Mutating a nanobody against pyocin activator protein PrtN

The target is the pyocin activator protein PrtN, from Pseudomonadota: MSTPPDPTLAAALERELFARFGPLLGGDDLWGALGYPSMEAFRQALARNQLPVPVFPLPHRRGKFALVKDVAQWLAACRATATRPTPYSCLP

The starting design is a nanobody (VHH): DVQLVESGGGLVQAGGSLRLSCAASGFTGIILYEYWGRQAPGKGREWVSGIDVDDDFIAYAKSVKGRFTISRDNAKNTLYLQMNNLKPEDTALYYCARVTYGPRIEDYWGQGTQVTVSS

This is the structural model for those sequences.
Amino acid sequence: MSTPPDPTLAAALERELFARFGPLLGGDDLWGALGYPSMEAFRQALARNQLPVPVFPLPHRRGKFALVKDVAQWLAACRATATRPTPYSCLP
Amino acid sequence: DVQLVESGGGLVQAGGSLRLSCAASGFTGIILYEYWGRQAPGKGREWVSGIDVDDDFIAYAKSVKGRFTISRDNAKNTLYLQMNNLKPEDTALYYCARVTYGPRIEDYWGQGTQVTVSS
Repeated sequence: MSTPPDPTLAAALERELFARFGPLLGGDDLWGALGYPSMEAFRQALARNQLPVPVFPLPHRRGKFALVKDVAQWLAACRATATRPTPYSCLP
Repeated sequence: DVQLVESGGGLVQAGGSLRLSCAASGFTGIILYEYWGRQAPGKGREWVSGIDVDDDFIAYAKSVKGRFTISRDNAKNTLYLQMNNLKPEDTALYYCARVTYGPRIEDYWGQGTQVTVSS
């Protein structure tokens, strides 16, 4: 059983990300928000299907994107795992 | 065919107000976000304000918070931006946009309406 994310924390994180970036994260903002040390590390995780949130292309735009809502949910889940140890670490 | 049509732009003196409208039509997917962006001459696009439709909360870019108010009218399928205390740096082409899902995520933009703030 994974620890569910704190919905108050997830909402607060989404509000901060939304205010800073709008609804979509792309480019350097995306891999930075996911905590990767470089674009290369991000690309390796993408190729191995190991990204922690859905990442998708958009029509007529280069690169990959994620919803700030999804990133916020993931970050809240990571925090919940760290503060209440469980057999699971961060959500997949 | 999907359409986003902005209106309400114009020339206004600093300190003045304008209300922008964005009429939407033809959308069939789930609407995740509705938002306003702007593009000043020779600059990239800047996000201004948006609504998370599912969670029904609103955010503003730091440069406009306290001066601009976003709202929507679901019955008219129209997004609004009330802009008060306008400054010359608010001069830009203002466009509305939607992020939708069905069956993929898509980001649609209108053609925009010009706002010019004279000092």

Nothing here is measured, as structures and outcomes alike are computed. Residues are numbered sequentially along each chain, not by an antibody scheme.

The binder's Tyr33, Tyr35, Trp47, Phe57 and Ala59 cover a target patch around Phe18 and Pro23. In CDR2, Asp52 and Asp55 pair with target Lys69 but lie near the acidic target Glu14. CDR3 rests on target Leu24, Phe56 and Leu58, and its Asp107 forms a salt bridge with target Arg61.

Round 1 puts asparagine in place of the binder's Asp52, and the predicted outcome is a gain in binding. Asn52 gives up the salt bridge to target Lys69, but donates a hydrogen bond to target Glu14 and touches Phe18. Salt bridges also appear from binder Asp54 to target Lys69 and from binder Asp55 to target Arg15. Trading charge repulsion for a hydrogen bond likely helps. The mutation is kept.

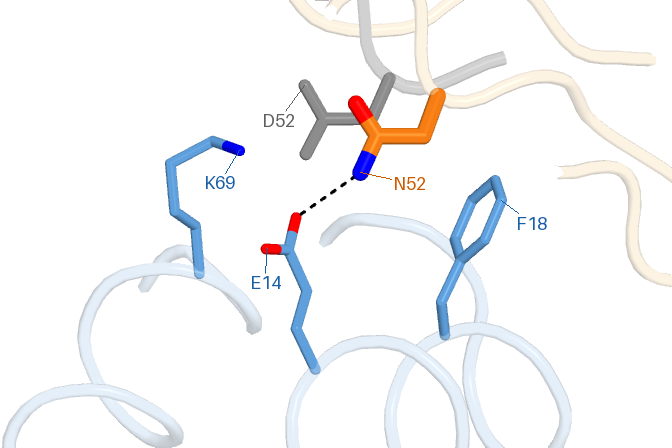
Asparagine (orange) in place of Asp52 (gray), with target Glu14, Phe18 and Lys69 in blue. These views use one predicted model apiece and draw its polar contacts as dashes; the text counts only contacts that most of the models share.

In round 2, with phenylalanine in place of Asp107, predicted binding deteriorates. The ring keeps contact with target Leu24 and Leu58 and reaches Phe56, but the salt bridge to Arg61 is gone. Binder Arg45 now sits against that like-charged arginine, and binder Leu32, Val99 and Ile105 lose hydrophobic contacts. The added nonpolar surface apparently cannot repay these losses, and Asp107 stays.

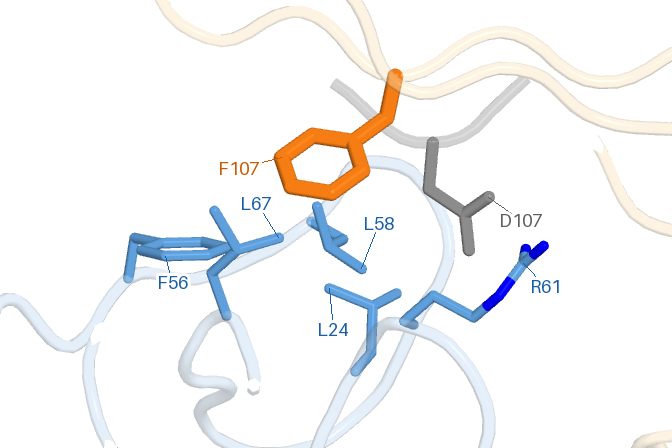
Phenylalanine in place of Asp107, with target Leu24, Phe56, Leu58, Arg61 and Leu67.

Round 3 tries histidine in place of Tyr35 in CDR1; binding drops, per the model. Either ring touches target Pro23, but framework Trp47 loses its hydrogen bond to the backbone of target Ala19 and its contact with Phe21. Tyr35 may help position the tryptophan, and it is retained.

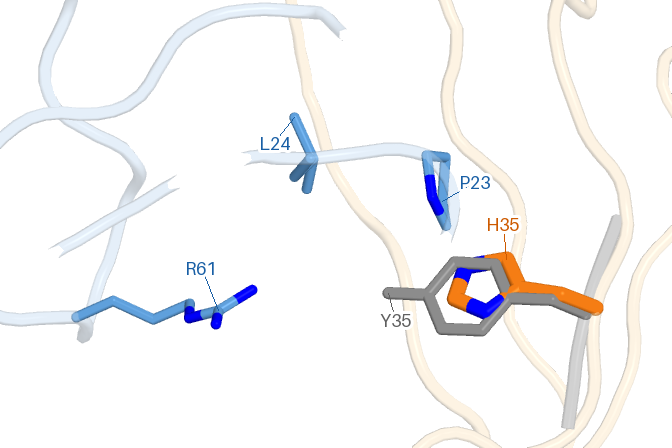
Histidine in place of Tyr35, with target Pro23, Leu24 and Arg61.

In round 4, proline in place of Ile58 leaves the modelled hold on the target about as it was. Neither residue makes lasting target contact from this CDR2 position. Binder Tyr33 gains contact with target Lys69 while binder Phe57 loses target Phe18. The running best is unchanged.

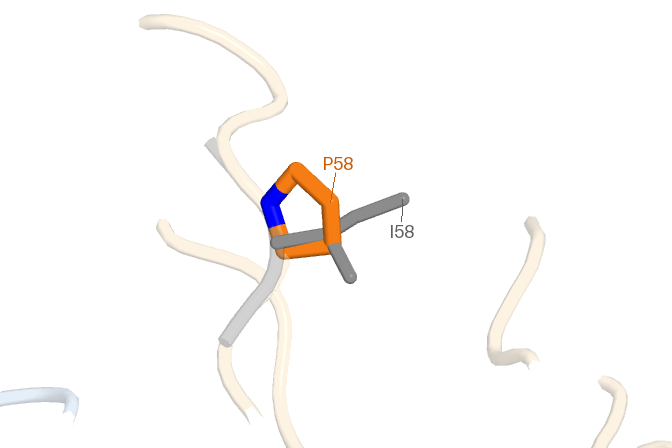
Proline in place of Ile58, with no target residue near enough to draw.

Round 5 puts isoleucine in place of Glu34, and computed affinity moves upward. This CDR1 position has no consistent target contact before or after, and binder Asp54 even loses its salt bridge to target Lys69, so the contacts do not explain the gain. Ile34 joins Asn52 in the running best.

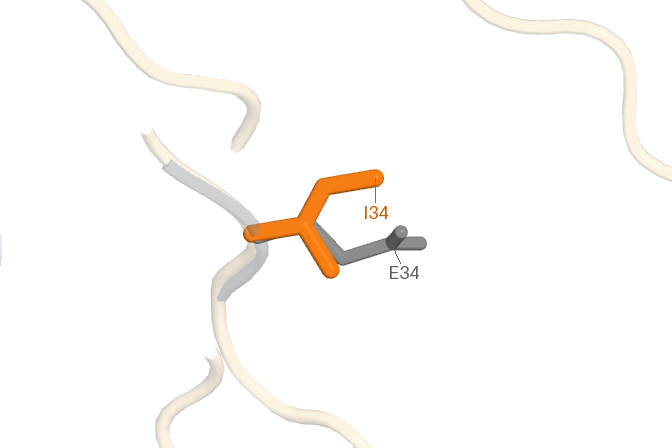
Isoleucine in place of Glu34, with no target residue near enough to draw.

In round 6, the predicted outcome of glutamate in place of Asp107 is no real change in binding. The longer acid loses target Leu24 but keeps Leu58 and the salt bridge to Arg61. Read alongside round 2, this suggests that charge matters more here than exact length. Asp107 remains.

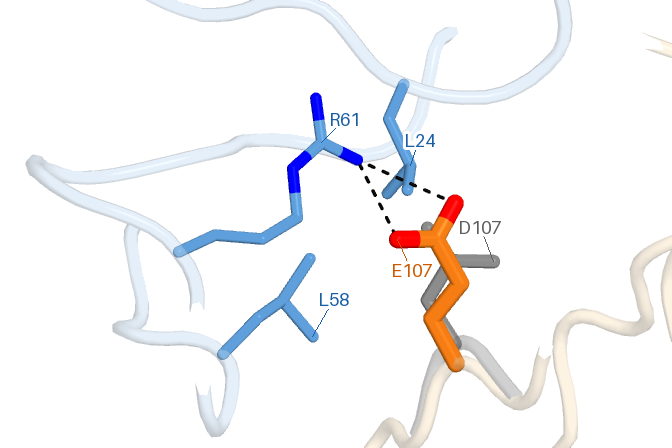
Glutamate in place of Asp107, with target Leu24, Leu58 and Arg61.

Round 7 combines glutamate in place of Asp54 with glutamate in place of Tyr101, and binding is expected to improve. In CDR2, Asp54 had no stable target contact, whereas Glu54 reaches target Lys69 for a salt bridge, though it also nears target Glu14. Position 101 in CDR3 makes no lasting contact either way. The bridge is a plausible contributor, but neither mutation is tested alone. Both are carried forward.

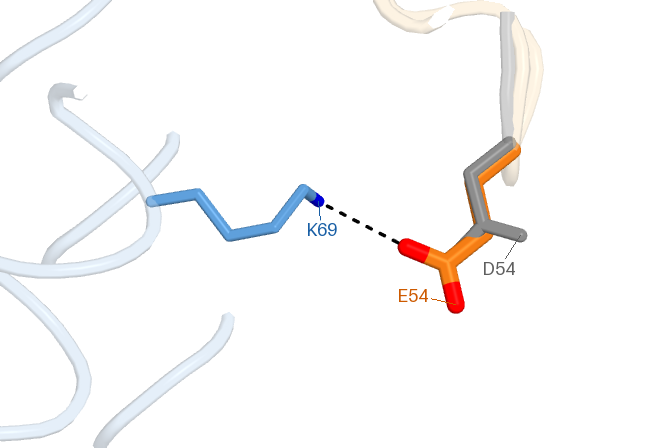
Glutamate in place of Asp54, with target Lys69.

Round 8 tries tyrosine in place of Phe57; modelled binding holds steady. Both rings lie against target Arg15 and Phe18, and the hydroxyl finds no new partner. The running best keeps Phe57.

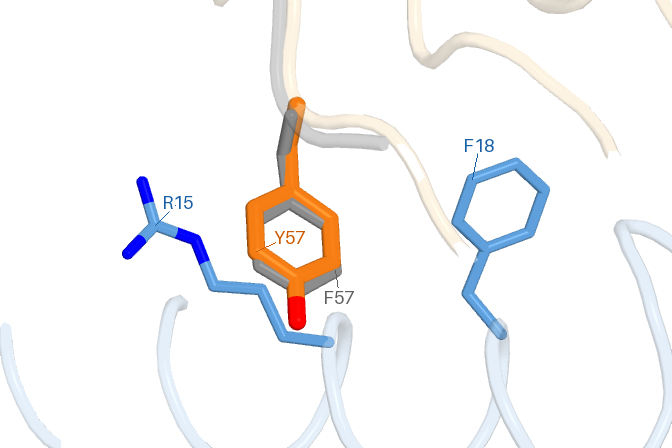
Tyrosine in place of Phe57, with target Arg15 and Phe18.

In round 9, valine in place of Tyr33 leaves the predicted hold looser than that of the running best. Valine still touches target Phe18 and Pro23 from CDR1, and binder Asn52 picks up contact with Phe18, but the hydrogen bond to target Glu14 disappears. That loss, perhaps along with the smaller surface, is the likely cost. Valine is dropped.

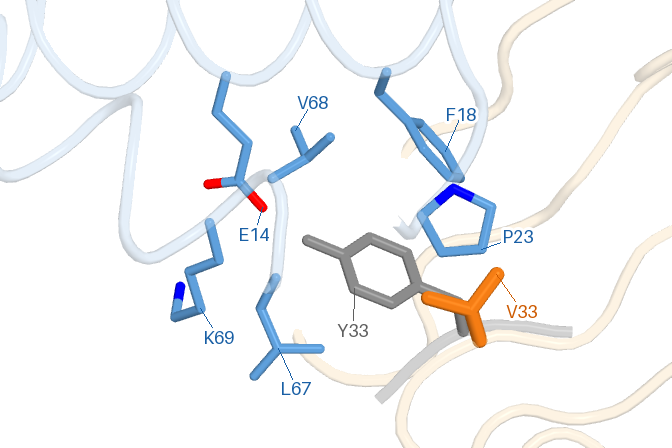
Valine in place of Tyr33, with target residues including Glu14, Phe18 and Pro23.

Round 10 pairs arginine in place of Asn52 with glutamate in place of Asp107, and computed affinity moves downward. Arg52 turns the hydrogen bond with target Glu14 into a salt bridge, but brings positive charge close to target Arg15. Glu107 keeps the salt bridge to target Arg61, loses a backbone hydrogen bond and packing there, and trades target Leu24 for Leu58. Since Glu107 alone was neutral on an earlier design, Arg52 is the likelier cause. Neither is kept.

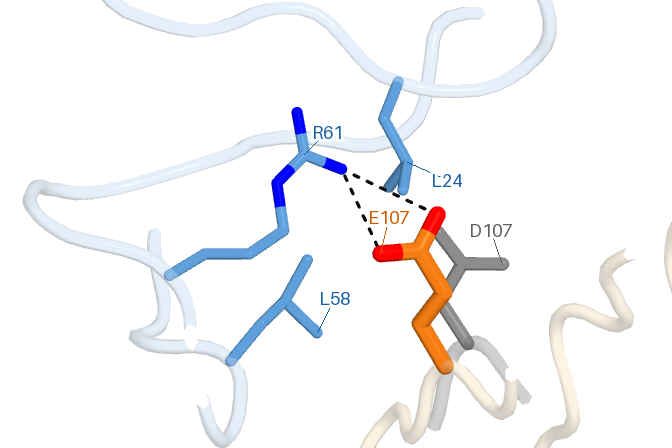
Glutamate in place of Asp107, with target Leu24, Leu58 and Arg61.

In round 11, the outcome of aspartate in place of Leu32 is a large predicted loss of binding. This CDR1 residue exchanges hydrophobic contact with target Leu67 for a salt bridge to Lys69. A charge seems a poor substitute beside that nonpolar side chain, even with a partner available. Leu32 stays.

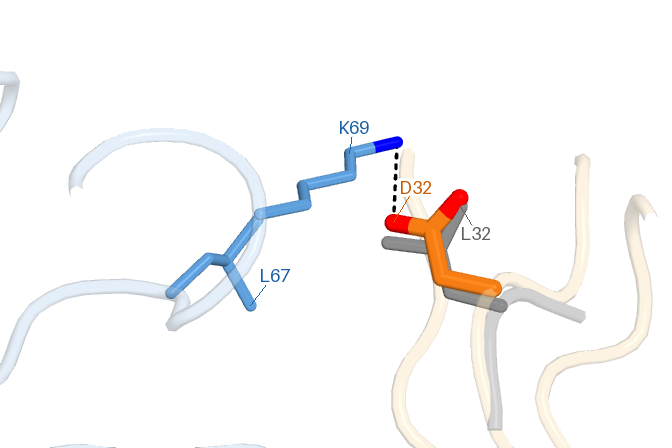
Aspartate in place of Leu32, with target Leu67 and Lys69.

For the round 12 variant, isoleucine in place of Asp55, predicted binding deteriorates sharply. Asp55 pairs with target Arg15, while isoleucine finds no lasting contact. The salt bridge therefore looks important, and the aspartate is retained.

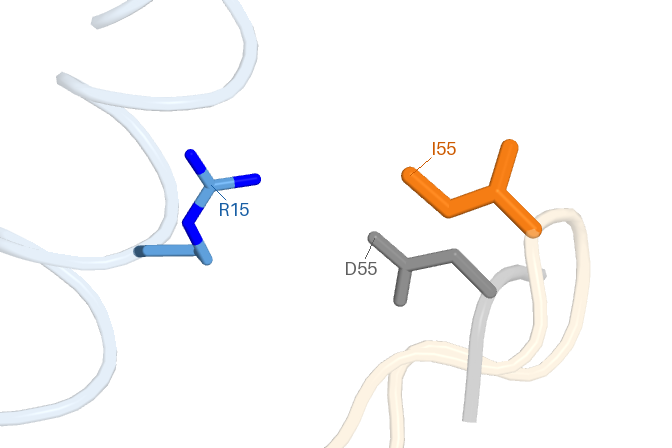
Isoleucine in place of Asp55, with target Arg15.

Round 13 tries glycine in place of Tyr33 with leucine in place of Phe57; binding drops steeply, per the model. The variant cannot be placed reliably on the target, so its contacts are unknown. The original rings together cover target Glu14, Arg15, Phe18 and Pro23. Removing both plausibly strips that patch, though their shares cannot be separated. Both mutations are dropped.

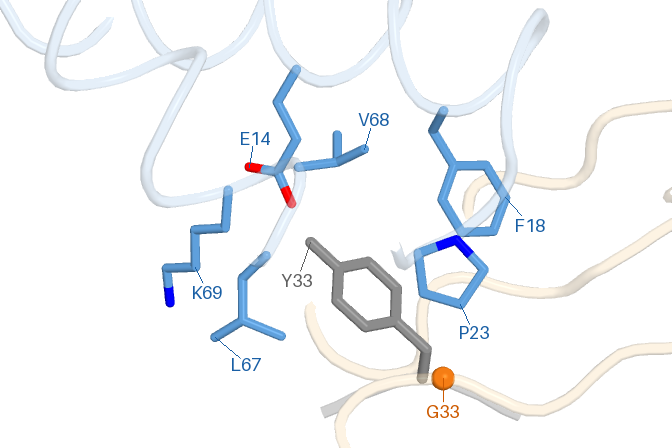
Glycine in place of Tyr33, with target residues including Glu14, Phe18 and Pro23.

In round 14, phenylalanine in place of Tyr33 and aspartate in place of Glu54 leave the modelled hold looser. Phe33 preserves contact with target Phe18 and Pro23 but has no hydroxyl to bond with Glu14. Asp54 still pairs with target Lys69 and is no longer near Glu14. The missing hydrogen bond would fit round 9, although the shorter acid may also contribute. The running best stands.

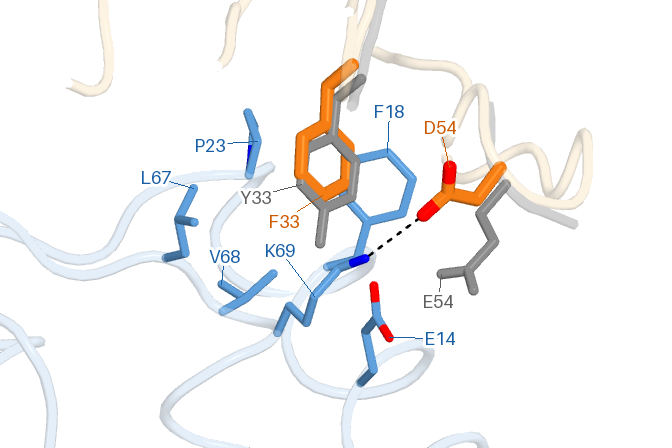
Phenylalanine in place of Tyr33 and aspartate in place of Glu54, with target residues including Glu14, Phe18, Pro23 and Lys69.

Round 15 puts isoleucine in place of Gly50, and predicted affinity moves far downward. This CDR2 glycine only grazes target Phe18, and the variant yields no trustworthy complex. A branched side chain probably has no room there, so Gly50 stays.

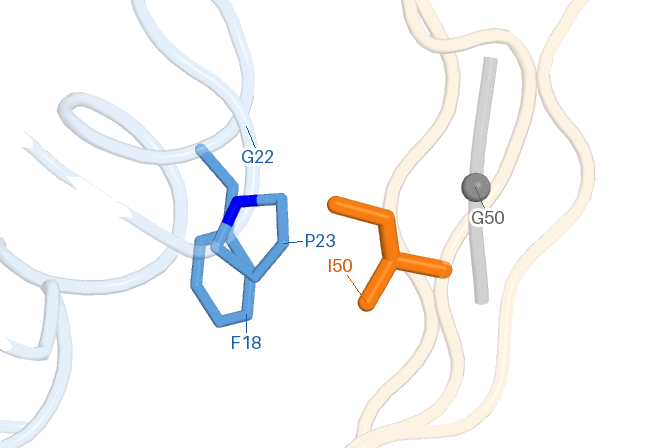
Isoleucine in place of Gly50, with target Phe18, Gly22 and Pro23.

In round 16, the computed outcome of tryptophan in place of Tyr33 is a large loss of binding. No dependable binding geometry emerges. The larger ring may not fit where tyrosine meets target Glu14, Phe18 and Pro23, and it is not kept.

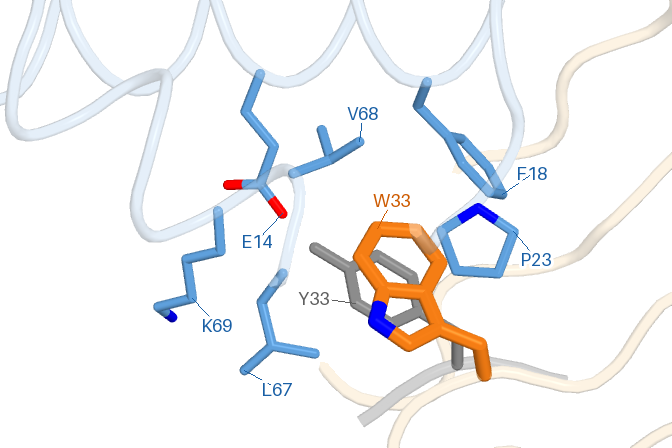
Tryptophan in place of Tyr33, with target residues including Glu14, Phe18 and Pro23.

For round 17, with leucine in place of Ile105, binding is expected to deteriorate. Both isomers touch target Phe56 and Leu67 from CDR3, so the contacts leave the loss unexplained, though side chain shape may matter. Ile105 remains.

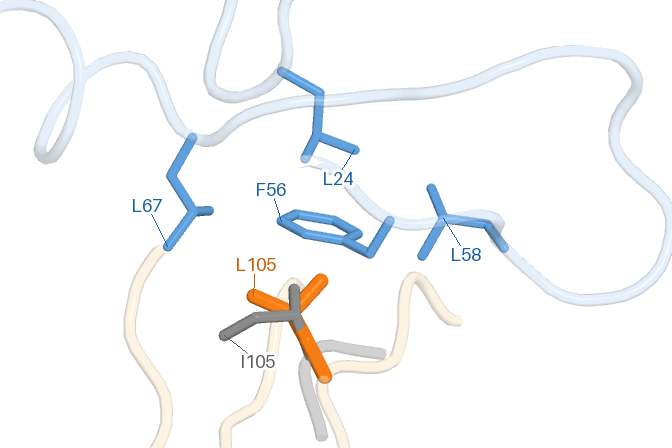
Leucine in place of Ile105, with target Leu24, Phe56, Leu58 and Leu67.

Round 18 tries glutamate in place of Tyr33; modelled binding drops greatly. The binder's placement becomes uncertain. An acid would presumably repel target Glu14, to which tyrosine donates a hydrogen bond, and cover target Phe18 and Pro23 poorly. Tyr33 stays.

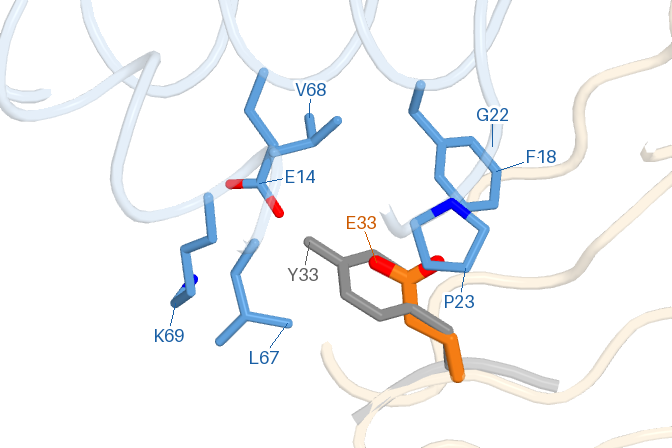
Glutamate in place of Tyr33, with target residues including Glu14, Phe18 and Pro23.

The best design overall comes from round 7 and carries Ile34, Asn52, Glu54 and Glu101. It is predicted to bind far better than the start, and its interface is modelled with confidence.

Its sequence is: DVQLVESGGGLVQAGGSLRLSCAASGFTGIILYIYWGRQAPGKGREWVSGINVEDDFIAYAKSVKGRFTISRDNAKNTLYLQMNNLKPEDTALYYCARVTEGPRIEDYWGQGTQVTVSS

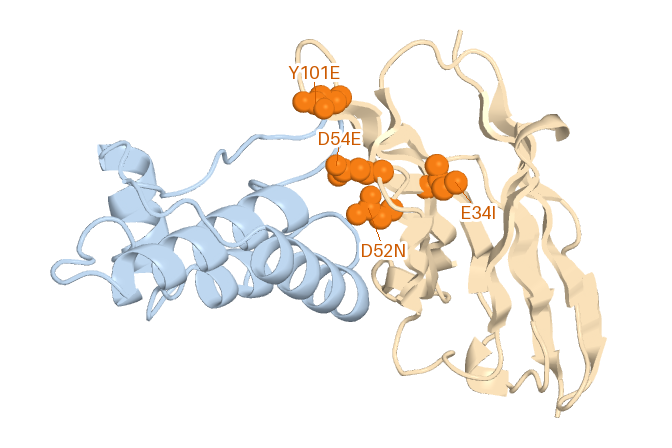
The whole final complex, target in pale blue and binder in pale orange, with side chains that differ from the start as orange spheres.

The predictions favor a closely fitted cover over target Phe18 and Pro23. On the binder, that means tyrosine at 33, whose hydroxyl also reaches target Glu14, along with Tyr35, glycine at 50, and phenylalanine or tyrosine at 57. Binder Trp47 shares this patch but is never mutated. Binder Leu32 and Ile105 supply the preferred hydrophobic contact around target Leu67 and Phe56.

Around that core, the predictions favor neutral asparagine at binder position 52 facing target Glu14, aspartate at 55 for target Arg15, and either acid at 107 for target Arg61. Binder Glu54, which reaches target Lys69, is favored as a pair with Glu101, and Ile34 is favored for reasons the contacts do not show. The changes to avoid in the binder are replacing Tyr33, adding bulk at 50, putting an acid at 32, making 55 or 107 hydrophobic, and probably placing either charge at 52. Even modest swaps, such as histidine at 35 or leucine at 105, weaken predicted binding.